# Mutating a minibinder against an Adineta steineri thioredoxin-like protein

Target, a thioredoxin-like protein from Adineta steineri: MPPKPAPNPSICFARLGSIDAIEQEKQTQDKLVVLLLNIENPERASLEYRMVNWGQNFEHSHPVKLCKYIYTPDDPEAAANVTKALNINHQPTVIFLNNGKELDRITDFNESDPNRSHPLETDKIDQDEQRVKDKTIQLCDNVGK

Starting binder: MKSIDDIIDKFIKDISKFFNLSPESKEELRERAYEALEPKPKKYSEQYLVFIAIRIFLDFLDQ

Folding the sequences together gives this model.
Amino acid sequence: MPPKPAPNPSICFARLGSIDAIEQEKQTQDKLVVLLLNIENPERASLEYRMVNWGQNFEHSHPVKLCKYIYTPDDPEAAANVTKALNINHQPTVIFLNNGKELDRITDFNESDPNRSHPLETDKIDQDEQRVKDKTIQLCDNVGK
Amino acid sequence: MKSIDDIIDKFIKDISKFFNLSPESKEELRERAYEALEPKPKKYSEQYLVFIAIRIFLDFLDQ
């Protein structure tokens, strides 16, 4: 009886554990790296979920790699190093990287607003997701050229 | 407010529309979600409980 393969959605959204891992991905030349920096707080998980859901197909059709760094209380030194090195002031933040350079970032998502309500507001999360999609398409057009 | 079991059942059903999860994965997700949600004070809204379930799913995917 052949074993049933488990789904592996993490293939499309690599979780990075350190600033060193982030710097390694930043050097990628043939793909645009879309890096999500987010806290583990449940109230901030909606954009992250949308990127998992959307990104599975997007990575197969575009020269894009989705990565994330999630702040947890388990490794405060790594968190401090990432925050200092990348100058992170808001979460979620998305940073676009290629060929050793930061090309752009988005820091003012609706989900990062400390005054937002806590329901899953579809239209506000749709706006956040669309901003990431649009910037990704814009930037990946010239990657690997 | 719906029971914790109802919230988890709907959550698992909703994510299954987008992710092809094995029965074993669904059962593990249910167990993790129940353990995280069952002890929460009643002061948490149903919407916040859904946020916690989403976080549980994301953590499951990361492993």
């Amino acid at each position: 009886m052949p074993p049933k393969p488990a789904p592996n959605p993490s293939i499309c959204f690599a979780r990075l554990g350190s600033i060193d891992a982030i710097e390694q991905e930043k050097q990628t030349q043939d793909k645009l790296v879309v890096l999500l920096l987010n806290i583990e707080n449940p109230e901030r998980a909606s954009l992250e979920y949308r990127m998992v859901n959307w990104g599975q197909n997007f990575e197969h059709s575009h020269p894009v790699k989705l990565c994330k760094y999630i702040y947890t209380p388990d490794d405060p030194e790594a968190a401090a190093n990432v925050t200092k090195a990348l100058n992170i002031n808001h979460q979620p933040t998305v940073i676009f990287l290629n060929n050793g350079k930061e090309l752009d970032r988005i820091t003012d998502f609706n989900e990062s607003d400390p005054n937002r309500s806590h329901p899953l507001e579809t239209d506000k999360i749709d706006q956040d997701e669309q901003r990431v999609k649009d910037k990704t398409i814009q930037l990946c057009d010239n990657v690997g050229k | 407010m719906k029971s914790i079991d109802d919230i988890i059942d709907k959550f698992i059903k909703d994510i299954s529309k987008f992710f092809n999860l094995s029965p074993e994965s669904k059962e593990e997700l249910r167990e993790r979600a129940y353990e995280a949600l069952e002890p929460k004070p009643k002061k948490y809204s149903e919407q916040y409980l859904v946020f916690i379930a989403i976080r549980i799913f994301l953590d499951f995917l990361d492993q």

All structures and binding effects here, however plausible, are computed rather than measured.

## Trial 1: F18D

Binder Phe18, in helix 1, rests against target Asn53. What is the net effect of F18D?

Result: A predicted gain in binding, making this the working design. Asp18 keeps the Asn53 contact and hydrogen-bonds to target Tyr49 and, through backbone, Gln56. This polar patch probably suits a hydrogen-bond acceptor better than a phenyl ring.

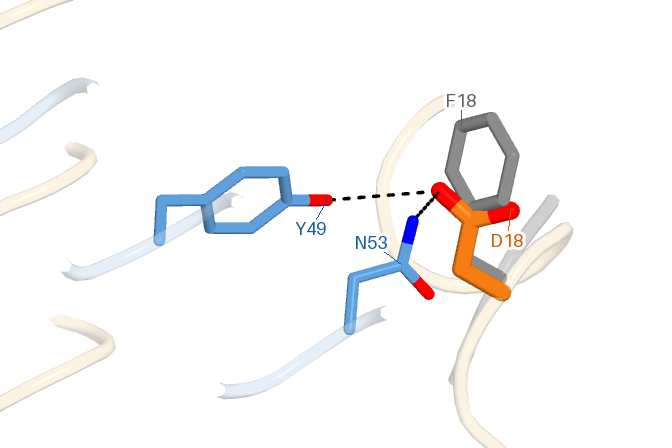
F18D near target Tyr49 and Asn53, with the old side chain gray, the new one orange and target residues blue. Only one of the repeated predictions is pictured each time, with dashes for its possible hydrogen bonds; the discussion ignores those that don't recur across predictions.

## Trial 2: I15Q

Binder Ile15, in helix 1, touches target Tyr49. Should we worry about I15Q?

Result: Yes, predicted binding worsens sharply, and no reliable complex emerges. A polar amide is probably a poor cover for the tyrosine ring. Ile15 stays.

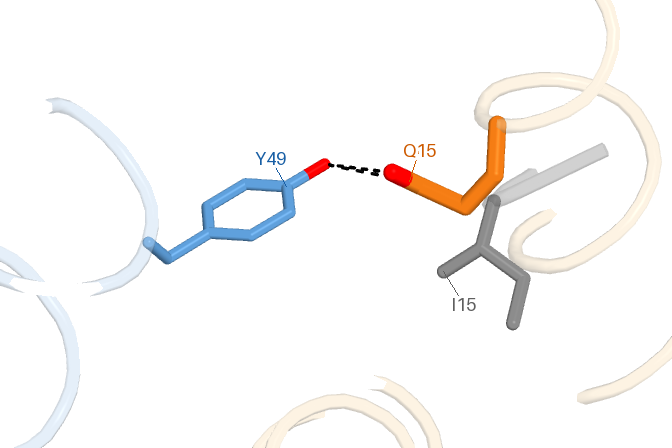
I15Q near target Tyr49.

## Trial 3: F57V

Binder Phe57, in helix 3, also meets target Tyr49. Does F57V leave binding intact?

Result: No, modelled binding is greatly impaired, so Phe57 stays. Val57 still reaches Tyr49, but likely offers too little surface to replace an aromatic ring.

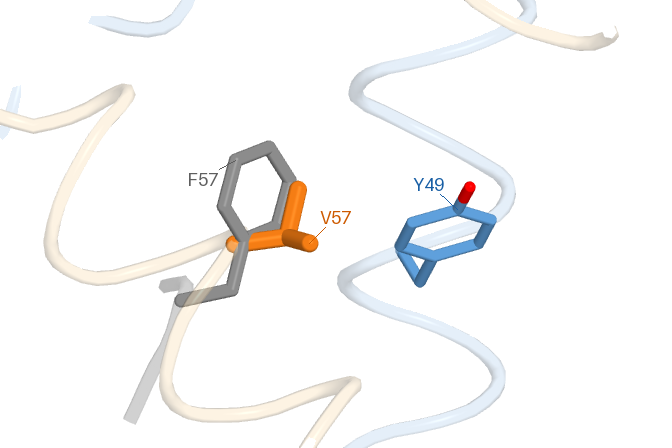
F57V near target Tyr49.

## Trial 4: L21H, I54Q, R55E, L58R

In binder helix 3, Ile54 touches target Tyr49 and Leu58 touches target Glu48. Binder Arg55 contacts target Glu40 and salt-bridges to Glu48, despite nearby Arg15 and Lys68. The binder's loop residue Leu21 has no lasting contact. What is the net effect of these mutations?

Result: A large predicted loss, with no dependable docking, and all are discarded. Charge reversal beside glutamates and the loss of hydrophobic side chains are both plausible causes.

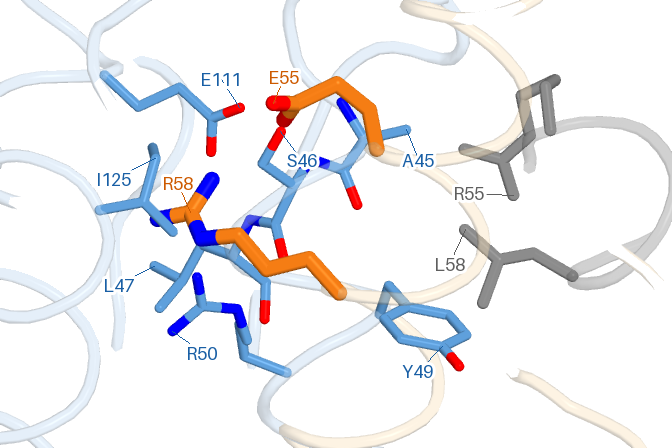
L58R and R55E overlaid on the earlier pose, near target Ala45, Tyr49 and Arg50.

## Trial 5: S22L, F51M, R55I, Q63D

Binder Phe51, in helix 3, lies against target Pro42 and Pro119, and binder Arg55 pairs with target Glu48. The binder's loop residues Ser22 and Gln63 lack stable contacts. Is this set cause for concern?

Result: Yes, binding is predicted to fall steeply, and the set is dropped. The binder's placement is uncertain. Isoleucine cannot form the salt bridge, though the other mutations may contribute.

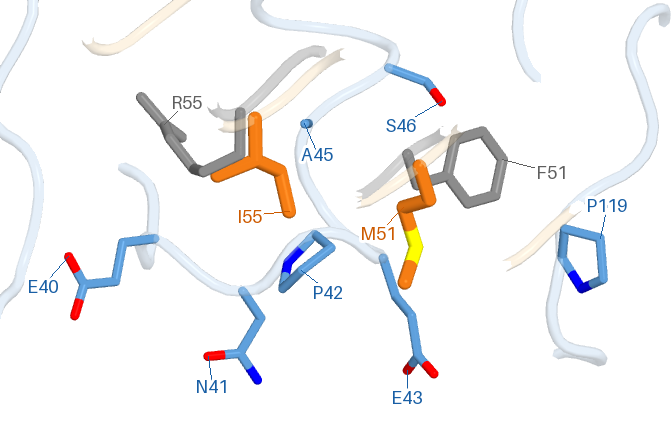
F51M and R55I overlaid on the earlier pose, near target Glu40, Pro42 and Pro119.

## Trial 6: K2M, S3T, P39D, I52M

Binder Ile52, in helix 3, touches target Pro42, while the binder's loop residues Lys2, Ser3 and Pro39 have no regular partner. Does binding survive these mutations?

Result: Yes, and it is predicted to improve, so all join the working design. Only Met52 contacts the target, still at Pro42. Binder Tyr48 gains a hydrogen bond to target Glu43, while binder Asp59 loses a salt bridge to target Arg15. Flexible methionine may fit the proline better, but its effect is not isolated.

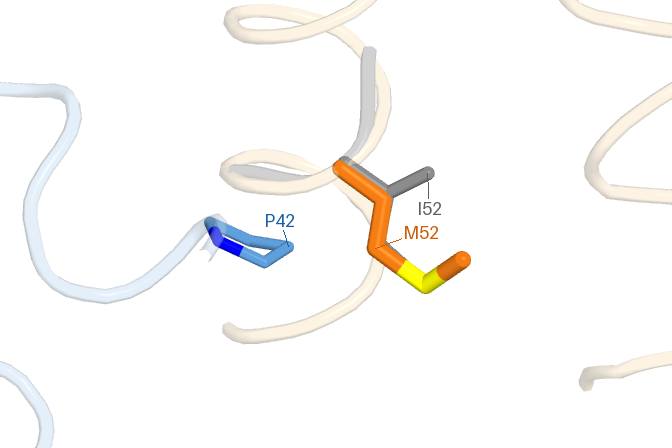
I52M near target Pro42.

## Trial 7: Q47M, F51L, R55Q, L61Y

Along binder helix 3, Gln47 meets target Pro119, Phe51 meets Pro42 and Pro119, Arg55 pairs with Glu48, and Leu61 touches Pro9. What do these mutations do overall?

Result: They bring a large predicted loss and no trustworthy complex, so none is kept. Removing Arg55's charge is again a suspect, though never tested alone.

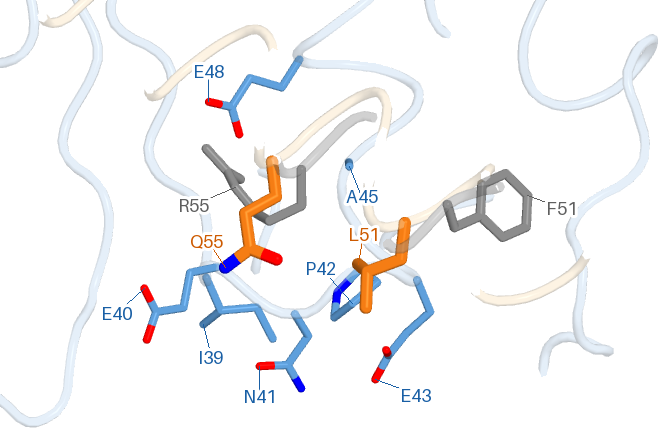
F51L and R55Q overlaid on the earlier pose, near target Glu40, Pro42 and Glu48.

## Trial 8: I15V, F51L

Binder Ile15 touches target Tyr49, and binder Phe51 spans target Pro42 and Pro119. Might I15V with F51L wreck binding?

Result: No, the pair is expected to enhance it, and both are carried forward. Val15 keeps Tyr49, while Leu51 keeps Pro42 but releases Pro119. Smaller hydrophobic side chains may settle more comfortably, though the credit cannot be divided. F51L alone is thus unlikely to explain trial 7.

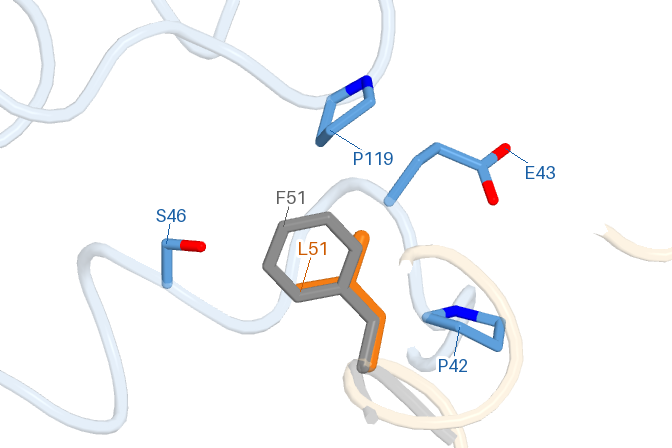
F51L near target Pro42, Glu43, Ser46 and Pro119.

## Trial 9: D18A, F19M, M52V, F57M

Binder Asp18 hydrogen-bonds to target Tyr49 and Gln56, and the binder's loop residue Phe19 nestles among target Pro9, Tyr49, Val52, Asn53 and Gln56. Binder Met52 meets target Pro42, and binder Phe57 meets Tyr49. Do these mutations preserve binding?

Result: No, predicted binding drops heavily, with no clear binding arrangement. Stripping aromatic rings and an acceptor from around Tyr49 probably costs too much. The working design stands.

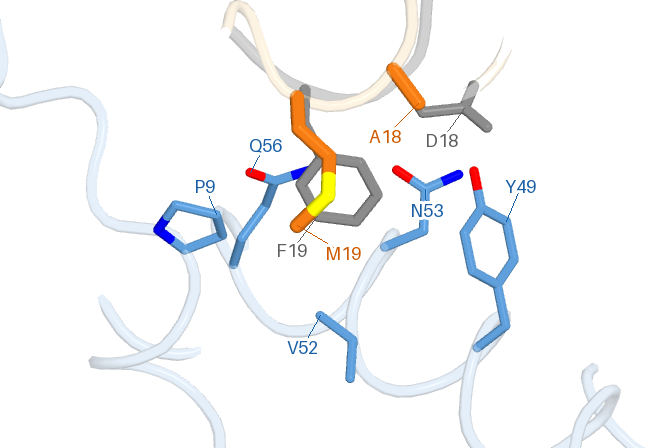
F19M and D18A overlaid on the earlier pose, near target Pro9, Tyr49, Val52, Asn53 and Gln56.

## Trial 10: I4L

Binder Ile4, in helix 1, makes no persistent target contact. What is the net effect of I4L?

Result: Essentially none is predicted, and Ile4 stays. Leu4 is also off the interface, which probably explains the tolerance, although binder Leu61 loses touch with target Pro9.

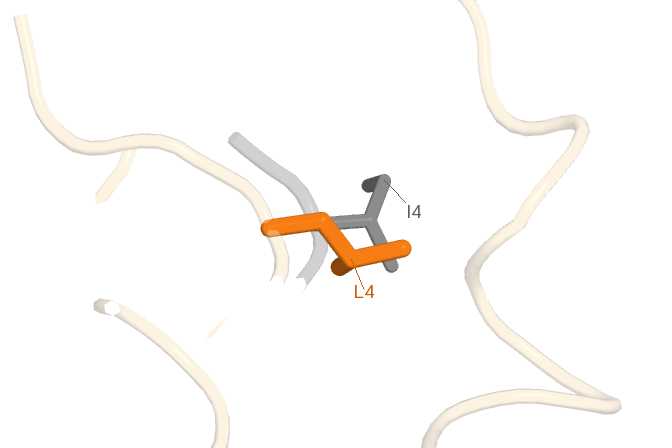
I4L, with no target residue close enough to draw.

## Trial 11: K10R, D59N

Binder Lys10, in helix 1, has no regular partner, and binder Asp59, in helix 3, only grazes target Arg15. Should these mutations worry us?

Result: No, they seem to leave modelled binding alone, and neither is adopted. Arg10 and Asn59 remain similarly peripheral. Other shifts, including new hydrogen bonds from binder Arg55 to the backbone of target Ile39 and Glu40, bring no net benefit.

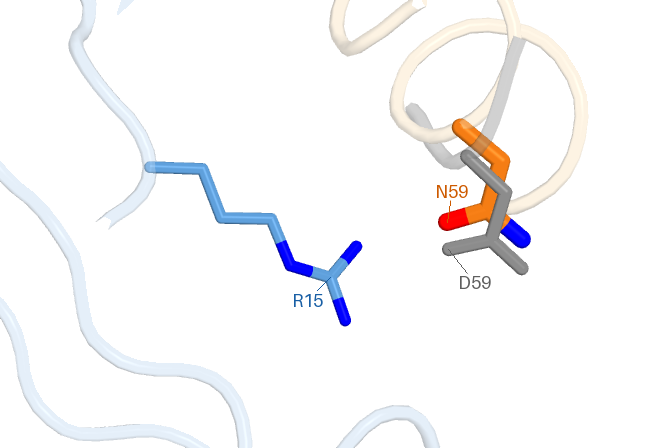
D59N near target Arg15.

## Trial 12: F19H, Q47S, L58Q, D59E

Binder Phe19 occupies the target's Pro9–Tyr49–Val52 patch, and binder Leu58 lies against target Ala45, Glu48 and Tyr49. Binder Gln47 meets target Pro119, and binder Asp59 skims target Arg15. Does this set leave binding intact?

Result: No, it severely impairs predicted binding and is discarded. No convincing complex forms, perhaps because positions 19 and 58 both turn polar against largely nonpolar surfaces.

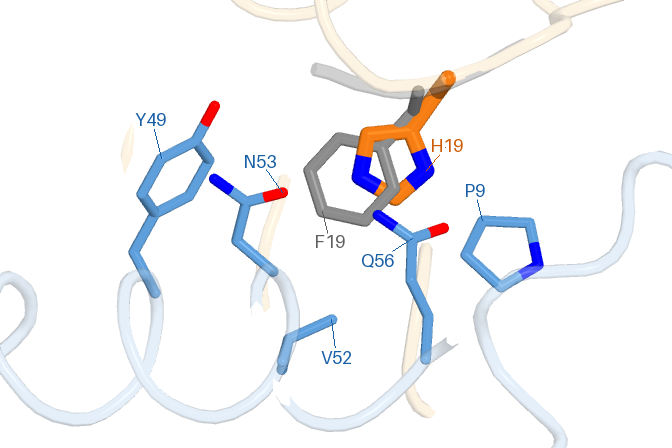
F19H overlaid on the earlier pose, near target Pro9, Tyr49, Val52, Asn53 and Gln56.

## Trial 13: L58F

Binder Leu58 sits against target Ala45, Glu48 and Tyr49. How does binding change with L58F?

Result: A large loss is predicted, without a reliable docking, so Leu58 stays. Phenylalanine is hydrophobic too, suggesting that size and shape also matter against this target helix.

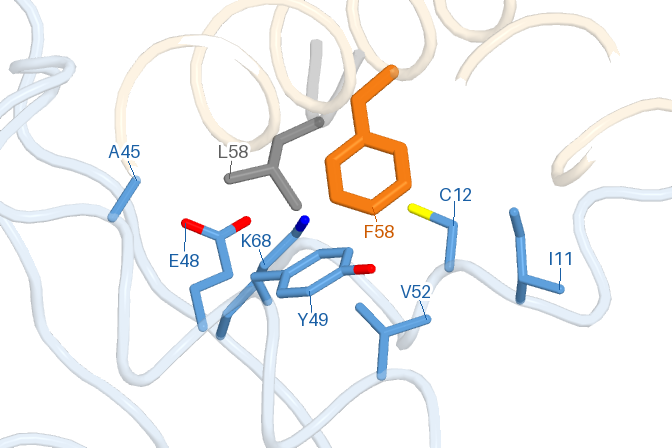
L58F near target Ala45, Glu48, Tyr49 and Val52.

## Trial 14: L61N

Binder Leu61, late in helix 3, touches target Pro9 and has a backbone hydrogen bond with Ser10. Is L61N a threat to binding?

Result: No, predicted binding is about the same, and Leu61 is retained. Asn61 instead contacts target Ile11 and hydrogen-bonds to its backbone, apparently an even trade. Binder Phe19 also reaches Ile11.

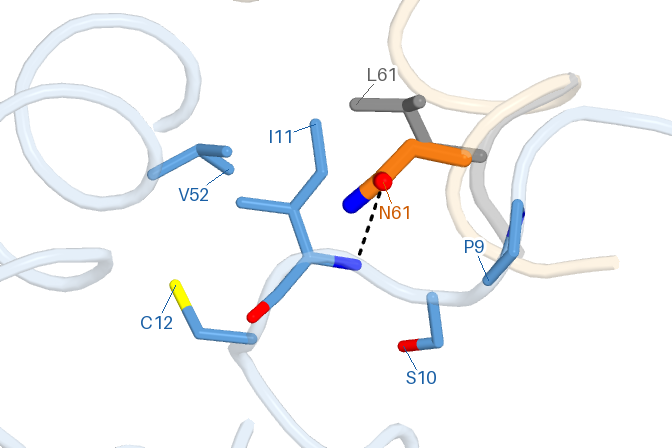
L61N near target Pro9, Ser10 and Ile11.

## Trial 15: V15L, F19Y

Binder Val15 touches target Tyr49, while binder Phe19 contacts target Pro9, Tyr49, Val52, Asn53 and Gln56. Does binding withstand V15L with F19Y?

Result: No, it is predicted to weaken greatly, and neither is kept. Leu15 still meets Tyr49, but Tyr19 touches only target Pro7 and Val52, and binder Asp18 loses its hydrogen bonds. The added hydroxyl may displace the ring, though Leu15 could contribute.

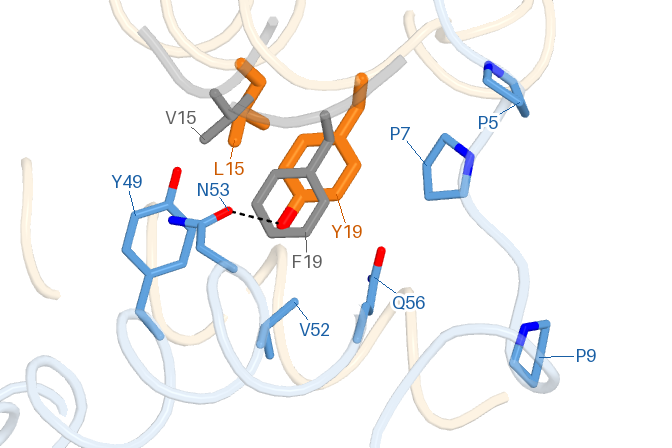
F19Y and V15L near target Pro7, Pro9, Tyr49 and Val52.

## Trial 16: F19V

Binder Phe19 reaches from target Pro9 across to Tyr49, Val52, Asn53 and Gln56. What is the net effect of F19V?

Result: A large predicted loss, so Phe19 stays. Val19 touches only target Ile11, and binder Asp18 loses its hydrogen bond with Gln56. Valine is probably too small to fill the site.

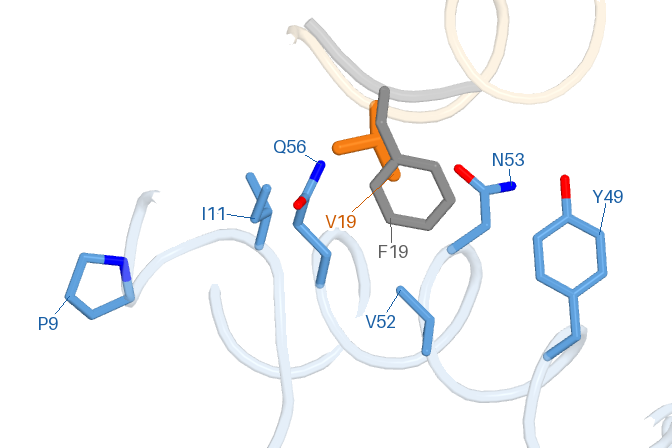
F19V near target Pro9, Ile11, Tyr49 and Val52.

## Trial 17: L51V

Binder Leu51 rests against target Pro42. Should we be uneasy about L51V?

Result: Yes, modelled binding worsens greatly, and Leu51 stays. Val51 touches both Pro42 and Pro119, but binder Val15 loses target Tyr49 and binder Tyr48 loses Pro42. The shorter side chain, less suited to a helix, may shift the binder, although the contacts do not fully explain the loss.

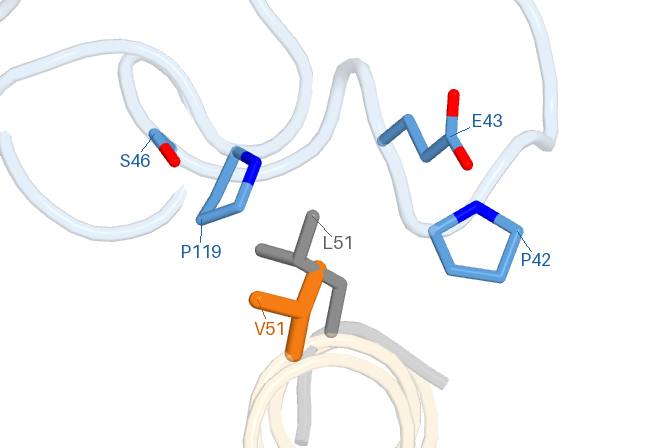
L51V near target Pro42, Glu43, Ser46 and Pro119.

## What this target wants

The best design comes from trial 8 and carries K2M, S3T, I15V, F18D, P39D, F51L and I52M. It is predicted to bind far better than the start, with a confidently modelled interface.

Final binder: MMTIDDIIDKFIKDVSKDFNLSPESKEELRERAYEALEDKPKKYSEQYLVLMAIRIFLDFLDQ

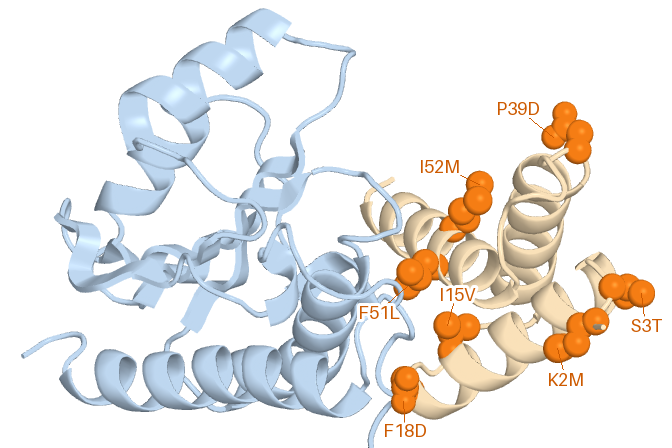
The final complex, with the target pale blue, the binder pale orange and side chains that differ from the start as orange spheres.

The predictions favor hydrophobic cover for target Tyr49, supplied by binder Val15, Phe19, Ile54, Phe57 and Leu58. Phenylalanine suits 19 and 57, leucine suits 58, and valine or isoleucine suits 15. Beside them, Asp18 supplies hydrogen bonds.

Around target Pro42, they favor binder Leu51 and Met52, each adopted alongside other mutations, with binder Tyr48 hydrogen-bonding to target Glu43. Binder Arg55 pairs with target Glu48, and binder Asp62 with target Arg15 and Lys68. These charges look worth keeping, although Arg55 is never mutated alone and Asp62 is untested.

Binder positions 4, 10, 59 and 61 tolerate the substitutions in trials 10, 11 and 14. The predictions argue against glutamine at 15, phenylalanine at 58, and shrinking 19, 51 or 57 to valine.